Tuning a nanobody against a cod CARD protein

The target is a CARD domain-containing protein from Atlantic cod (Gadus morhua): LAEEVTVPRELRRIRSEFVKGVSEPAIKGLLDDLWQQKVFSSEEKDYVMAERTKADQARRLIDMVFGKGERASQAMIDSMKKRDQHLCSTLGLMSSPAGVGKLLPLIYF

The starting nanobody, numbered sequentially along its chain, is: QVQLQESGGGLVQAGGSLRLSCAVSGSISSPYFNDWYRQAPGKQRELVASLYPNGGTYYADSVKGRFTITRDNAKNTVYLQMNSLKPEDTAVYYCHAEYPSPSDPDSTEDYWGQGTQVTVSS

Here is the predicted structure of the unmutated complex.
């Protein structure tokens, strides 16, 4: 069934590949950007960085963003486009409109 | 096998309230995401509310402030409290859950209920 595209659903679609593919510098850049945009507090940044592995840091980062709503999800996607353009291209995140649009059928994910 | 069963739908006057329940059976693990979707005749299915792993929530703009998603872990049941109902809320409501995949815990497997009708009269 075709579904309406929402920003939180886009982030859910790419979670597995984000965890596997994000670089350590990109994680640090994402945290800085999200802190500047007041999506994360200083304490929340530290909480993410407390994980021992890059993959666990990535899991904690993206899962915390889910809990913060649509604006936070969009802020993360915007930051990813700046910090790791190759990963964003691989994940199909190159053009994400502000607000809600239609999605082609979910054949593949 | 995980199974989801909705209940609590029905006919209600505008301004009224309903509480939908989604009982989950057959699961030995906690779900990663819980969602409520709805689909009105002739429209695409839309995400209404989500409950995320860290307790965070998402609500569609059309229902913010009126609908609340919660989970009772002891009963393995997800709820959608719907207040201040409008005729535009008339739809079949579907419970949805995503569980971690056994083969890739960073991926999920989807499970859907069969739906419950909510009809809001003016």
């Amino acid at each position: 069934l075709a579904e309406e595209v929402t920003v939180p659903r886009e982030l859910r679609r790419i979670r597995s590949e984000f965890v596997k593919g994000v670089s350590e510098p990109a994680i640090k850049g994402l945290l800085d950007d999200l802190w500047q945009q007041k999506v994360f507090s200083s304490e929340e940044k530290d909480y993410v960085m407390a994980e021992r592995t890059k993959a666990d840091q990535a899991r904690r980062l993206i899962d915390m963003v889910f809990g913060k709503g649509e604006r936070a999800s969009q802020a993360m996607i915007d930051s990813m486009k700046k910090r790791d353009q190759h990963l964003c291209s691989t994940l199909g995140l190159m053009s994400s409109p502000a607000g809600v649009g239609k999605l082609l059928p979910l054949i593949y994910f | 096998q995980v199974q989801l069963q909705e209940s609590g739908g029905g006919l209600v006057q505008a301004g009224g309230s309903l509480r939908l329940s989604c009982a989950v059976s057959g699961s030995i693990s906690s779900p990663y995401f819980n969602d409520w979707y709805r689909q009105a005749p002739g429209k695409q299915r839309e995400l209404v509310a989500s409950l995320y792993p860290n307790g965070g929530t998402y609500y569609a703009d059309s229902v913010k402030g009126r609908f609340t998603i919660t989970r009772d872990n002891a009963k393995n049941t997800v709820y959608l409290q719907m207040n201040s109902l409008k005729p535009e809320d008339t739809a079949v409501y579907y419970c949805h859950a995503e569980y971690p995949s056994p083969s890739d815990p960073d991926s999920t497997e989807d499970y859907w209920g069969q739906g419950t009708q909510v009809t809001v009269s003016s």

Nothing here is measured: all structures and effects on binding are predictions.

Q: If the nanobody swaps I to T at position 28 and Y to L at position 52, does it lose grip on the target?

A: No, its predicted grip tightens, and this design becomes the baseline. In CDR2, leucine rests against target F66 as tyrosine did, so that contact needs no ring. Position 28 makes no lasting contact either way. Elsewhere, binder F33 reaches target R15 and the framework picks up target E3 and E4, while binder D106 loses its salt bridge to R15. Neither swap can take sole credit.

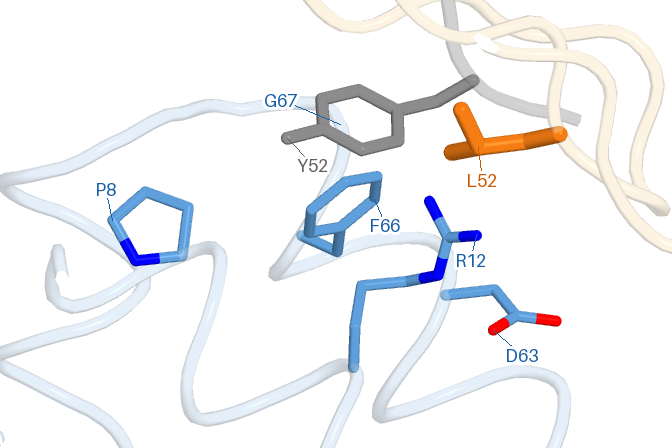
Y to L at position 52, with the old side chain gray, the new one orange, and target residues, including D63 and F66, blue. Only one of the repeated predictions is pictured each time, with dashes for its possible hydrogen bonds; the description keeps to bonds found in a majority of the models.

Q: True or false: swapping Y to H at position 58 and D to E at position 106 would outperform the baseline.

A: False, it is predicted to underperform. Histidine keeps tyrosine's contacts with target P8 and F66 and adds a hydrogen bond to the F66 backbone, but loses G69. In CDR3, glutamate preserves aspartate's contacts, including a salt bridge to target R59. The smaller ring may cover its patch less well.

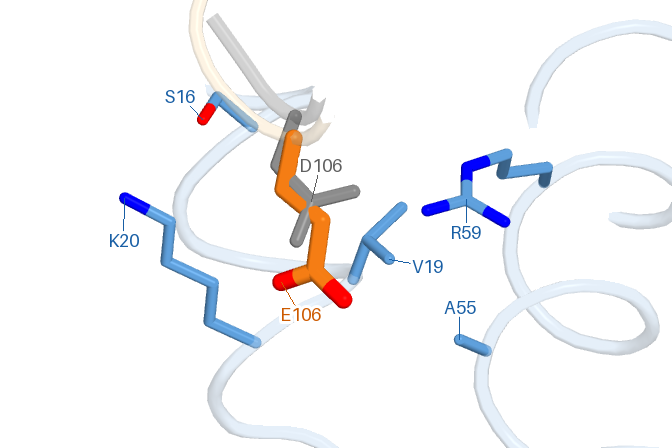
D to E at position 106, near target S16, K20 and R59.

Q: Is it correct that F to L at position 33, with Y to E at position 58, beats the baseline?

A: No, predicted binding is far weaker, with no reliable placement on the target. In the baseline, binder F33 lies against target R12, R15 and F66, and binder Y58 covers target P8, F66 and G69. Removing both rings and putting a charge on a nonpolar patch plausibly undoes that packing.

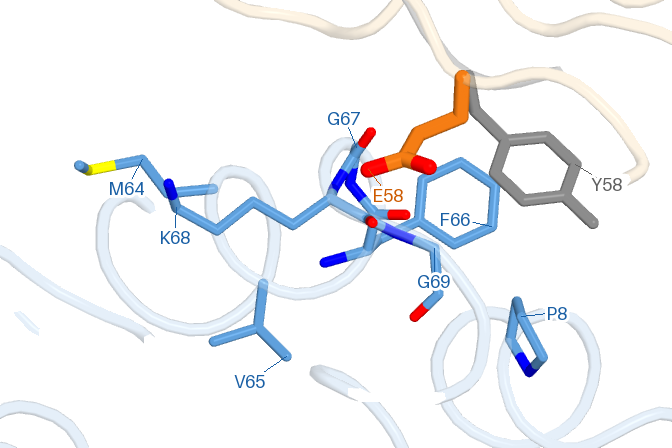
Y to E at position 58, overlaid on the baseline pose beside target P8, F66 and G69.

Q: What do V in place of Y at position 32 and I in place of G at position 56 mean for target engagement?

A: Stronger engagement is predicted, and both swaps join the baseline. Position 32 only grazes target R15 before and after. Glycine 56 has no stable contact, whereas isoleucine reaches target D63 and M64. That added nonpolar surface is a likely explanation, though it is not tested alone.

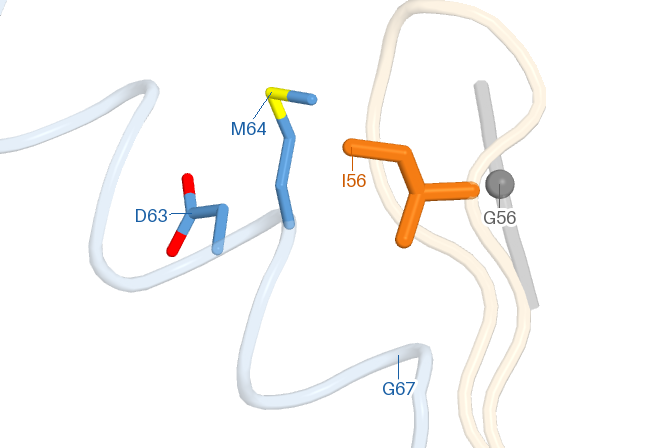
G to I at position 56, with target D63, M64 and G67.

Q: Quick check on V to E at position 32 and E to Y at position 98: gain, loss, or wash?

A: A large predicted loss, leaving no trustworthy pose. Binder V32 hardly meets the target, but binder E98 forms a salt bridge with target R12. Tyrosine cannot supply that negative charge, making it the likelier culprit.

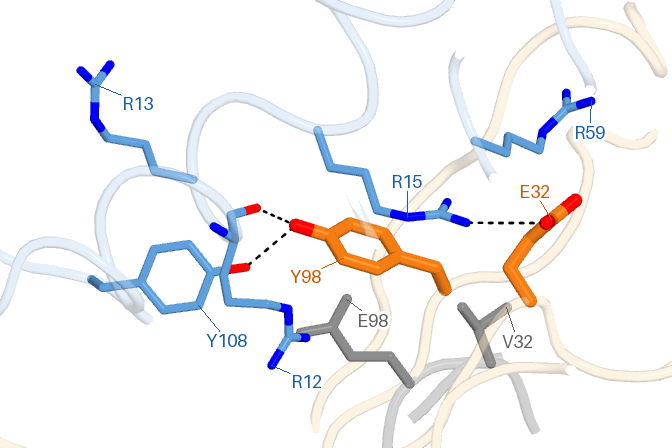
E to Y at position 98 and V to E at position 32, with target R12, R13 and R15.

Q: How do L to Y at position 52 and D to Y at position 106 change binding?

A: They leave predicted binding about as is, so the baseline stays. Binder Y106 gives up the salt bridge to target R59 and leans on V19 and A55. Binder Y52 keeps target F66 and trades D63 for P8 and R12. The nanobody shifts and sheds framework contacts with target E3 and E4, so gains and losses may cancel.

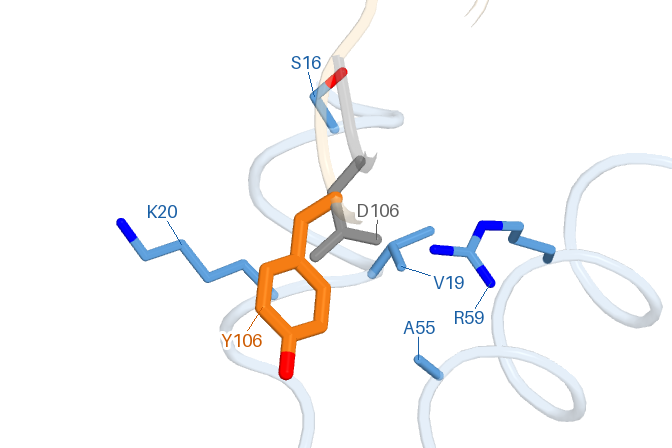
D to Y at position 106, among target V19, K20, A55 and R59.

Q: Would D to N at position 35 and S to T at position 50 loosen the nanobody's grip?

A: Yes, its modelled grip loosens sharply, and no convincing pose emerges. Both original residues hold target R12, D35 by a salt bridge and S50 by a hydrogen bond. The swaps look mild, but asparagine removes a charge and threonine's extra methyl may crowd the site.

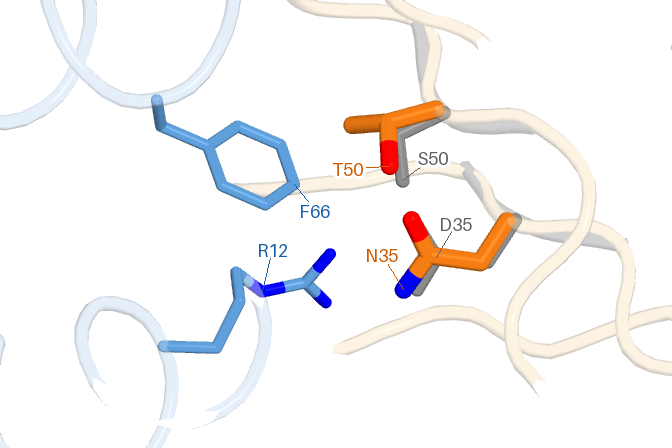
D to N at position 35 and S to T at position 50, overlaid on the baseline pose by target R12 and F66.

Q: True or false: V to M at position 32 plus P to S at position 53 would outperform the baseline.

A: True, predicted binding improves, and both swaps carry forward. Their own contacts don't explain why: position 32 still just brushes target R15, and position 53 has no steady partner. The effect may be indirect, since binder D106 regains its salt bridge to target R15, although CDR3 also loses some contacts with target K20.

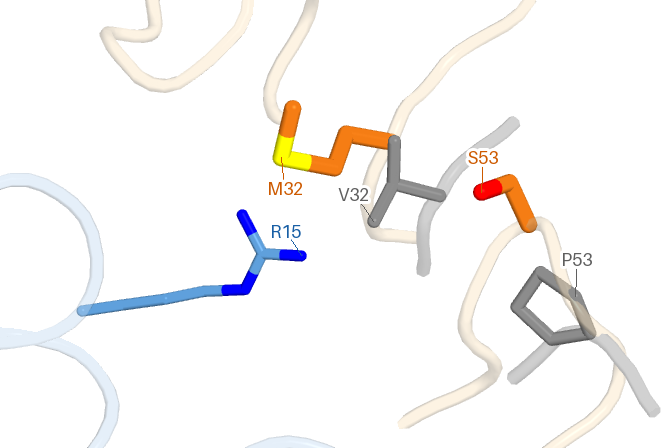
V to M at position 32 and P to S at position 53, with target R15.

Q: Is it correct that D to L at position 35, with D to G at position 106, beats the baseline?

A: No, it is predicted to underperform badly. Leucine meets target F66 instead of pairing with R12, and glycine gives up the salt bridges to target R15 and R59. The pose shifts, plausibly because these arginines lose acidic partners together.

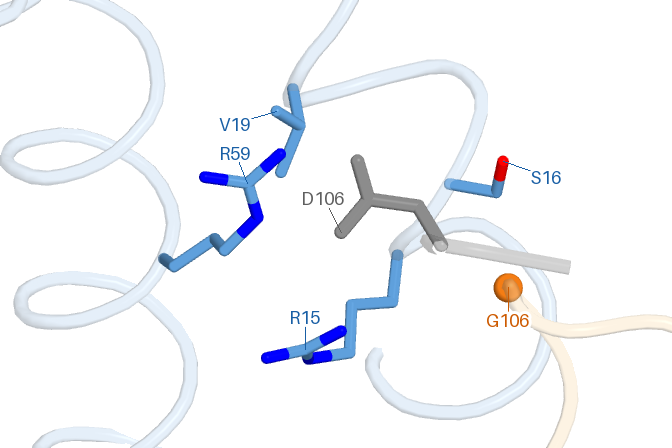
D to G at position 106, with target R15, S16 and R59.

Q: What happens to engagement after D to N at position 104 and D to G at position 106?

A: Weaker engagement is expected. Asparagine loses the salt bridge to target K20. Glycine makes only a backbone hydrogen bond to target S16, where aspartate paired with R15 and R59. This basic patch seems to reward negative charge in CDR3.

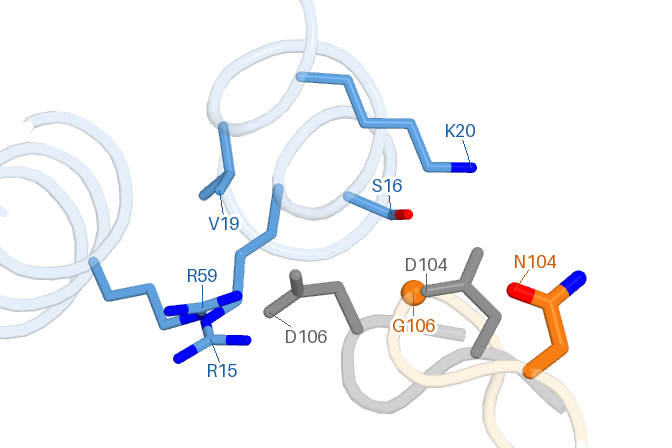
D to N at position 104 and D to G at position 106, near target R15, K20 and R59.

Q: Gain, loss, or wash for L to Y at position 52 and D to N at position 106?

A: A large computed loss. Tyrosine touches target D63 and F66 just as leucine does. Asparagine hydrogen-bonds to target R59 but forms no salt bridges. The earlier design with tyrosine at both positions ties its own baseline, so perhaps a large ring at 106 can offset the missing charge while a small amide cannot.

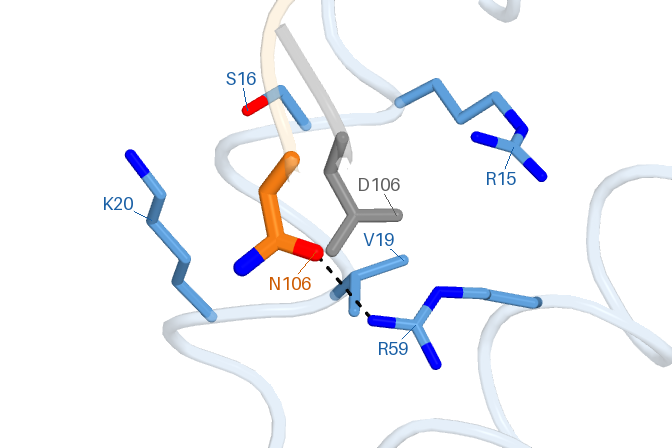
D to N at position 106, with target R15, S16, K20 and R59.

Q: Briefly, how do N to L at position 54 and Y to H at position 58 change binding?

A: They erode predicted binding severely. Position 54 stays marginal, skimming target Y47 and R60 instead of D63. Histidine 58 again gains a hydrogen bond to the target F66 backbone and loses G69. Both histidine designs fall behind, which suggests tyrosine fits better, though each carries a second swap.

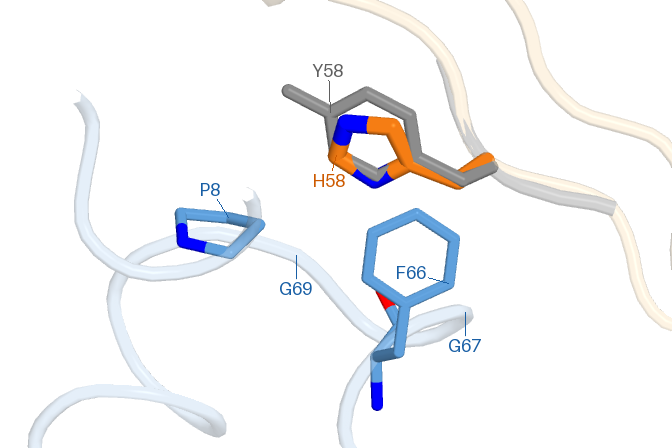
Y to H at position 58, beside target P8, F66 and G69.

Q: With E to W at position 98 and S to D at position 107, would the nanobody lose grip?

A: Yes, its predicted grip is far looser, and its placement becomes uncertain. Binder S107 only skirts target S16 and K20, so the likelier cause is replacing binder E98, a charged partner of target R12, with a bulky neutral ring.

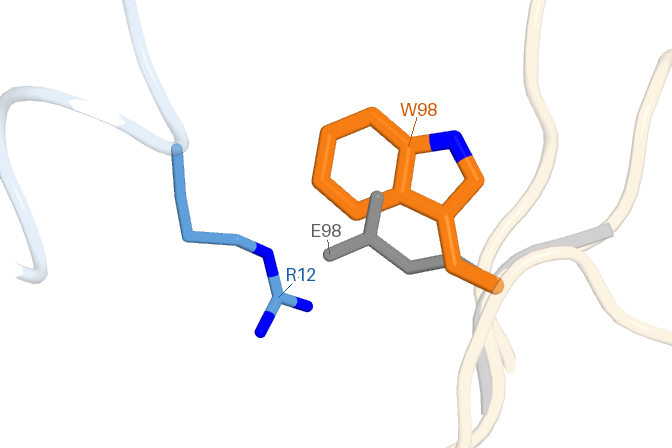
E to W at position 98, overlaid on the baseline pose next to target R12.

Q: True or false: F to R at position 33 plus D to R at position 104 would outperform the baseline.

A: False, it falls far short in the prediction, with no dependable pose. Binder F33 normally sits against target R12 and R15, and binder D104 pairs with target K20. Arginines would probably meet repulsion at both sites.

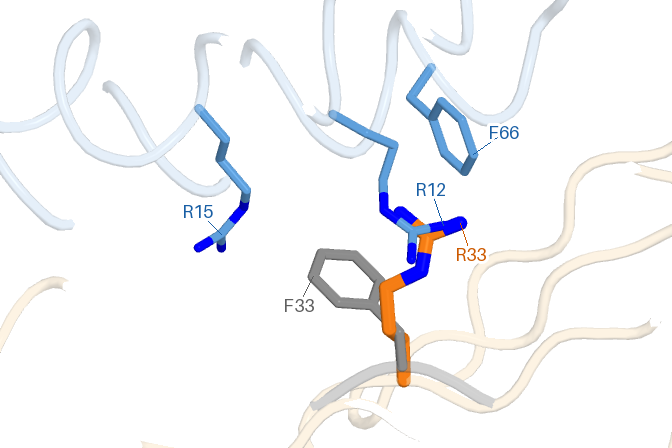
F to R at position 33, overlaid on the baseline pose with target R12, R15 and F66.

Q: Is it correct that F to Y at position 33, with L to N at position 52, beats the baseline?

A: No, modelled binding is much weaker. Tyrosine keeps target R12 but loses R15, while asparagine leaves target F66 and scarcely reaches D63. Both swaps add polarity where nonpolar packing seems useful.

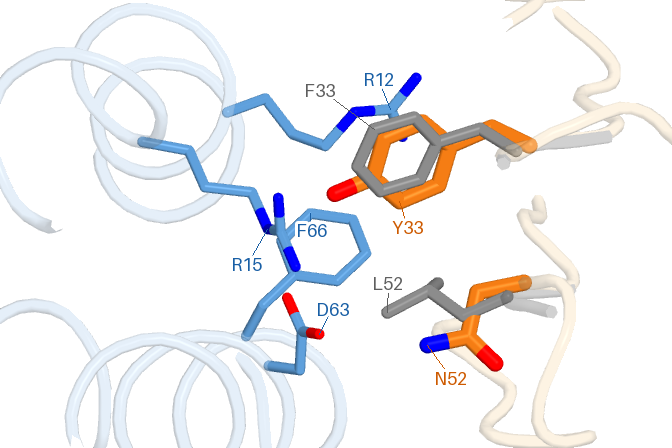
F to Y at position 33 and L to N at position 52, with target R12, R15, D63 and F66.

Q: How does engagement respond to F to Y at position 33 and Y to I at position 58?

A: Much weaker engagement is predicted, without a pose reliable enough to inspect. Isoleucine may fail to span target P8, F66 and G69 as tyrosine does, and the added hydroxyl at 33 may disturb the fit against target R12 and R15.

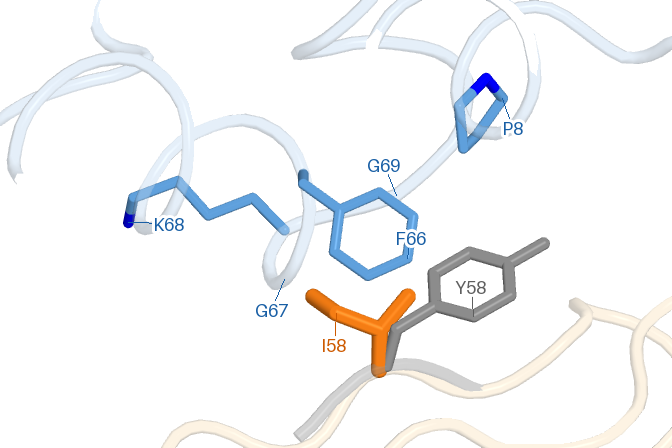
Y to I at position 58, overlaid on the baseline pose near target P8, F66 and G69.

Q: Quick check on F to I at position 33 and Y to L at position 99: gain, loss, or wash?

A: A large predicted loss. Isoleucine touches target R12 but misses R15, and binder D106 also loses its hold on target R15, S16 and V19. Position 99 has no steady target contact either way, which points toward the missing ring at 33, though Y99 could help shape its loop.

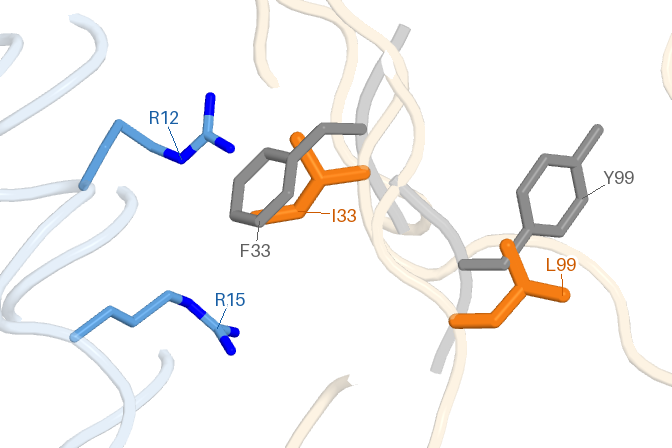
F to I at position 33 and Y to L at position 99, with target R12 and R15.

The best design combines I to T at position 28, Y to M at 32 (by way of V), Y to L at 52, P to S at 53 and G to I at 56. It is predicted to bind far better than the start, with a confidently modelled interface.

Its sequence is: QVQLQESGGGLVQAGGSLRLSCAVSGSTSSPMFNDWYRQAPGKQRELVASLLSNGITYYADSVKGRFTITRDNAKNTVYLQMNSLKPEDTAVYYCHAEYPSPSDPDSTEDYWGQGTQVTVSS

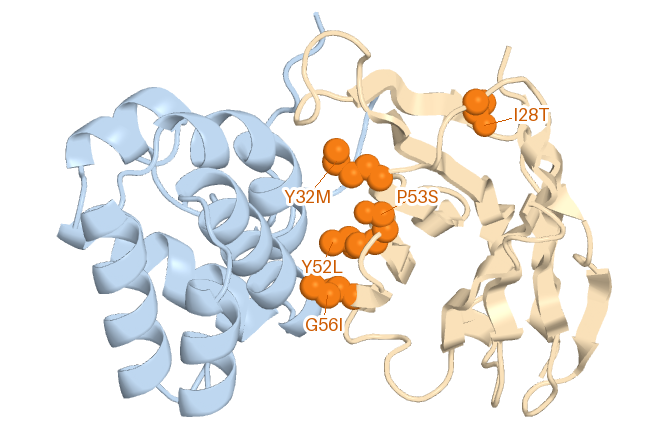
The final complex, with the target pale blue, the nanobody pale orange, and side chains that differ from the start as orange spheres.

The predictions favor acids facing this target's basic residues. Binder D35 and E98 pair with target R12, helped by a hydrogen bond from binder S50, and every design that replaces either acid fares far worse. Binder D104 pairs with target K20, and binder D106 with target R15 and R59, although tyrosine at 106 is tolerated in one shifted pose.

Around those charges, the favored packing comes from phenylalanine at 33 against target R12 and R15, tyrosine at 58 over target P8, F66 and G69, and nonpolar side chains at 52 and 56 along target D63, M64 and F66. The framework adds contacts with target E3 and E4. Because the swaps come in pairs, individual roles remain inferences, but the predictions argue against neutralizing the partners of target R12, adding positive charge opposite the basic patch, or replacing the rings at binder positions 33 and 58.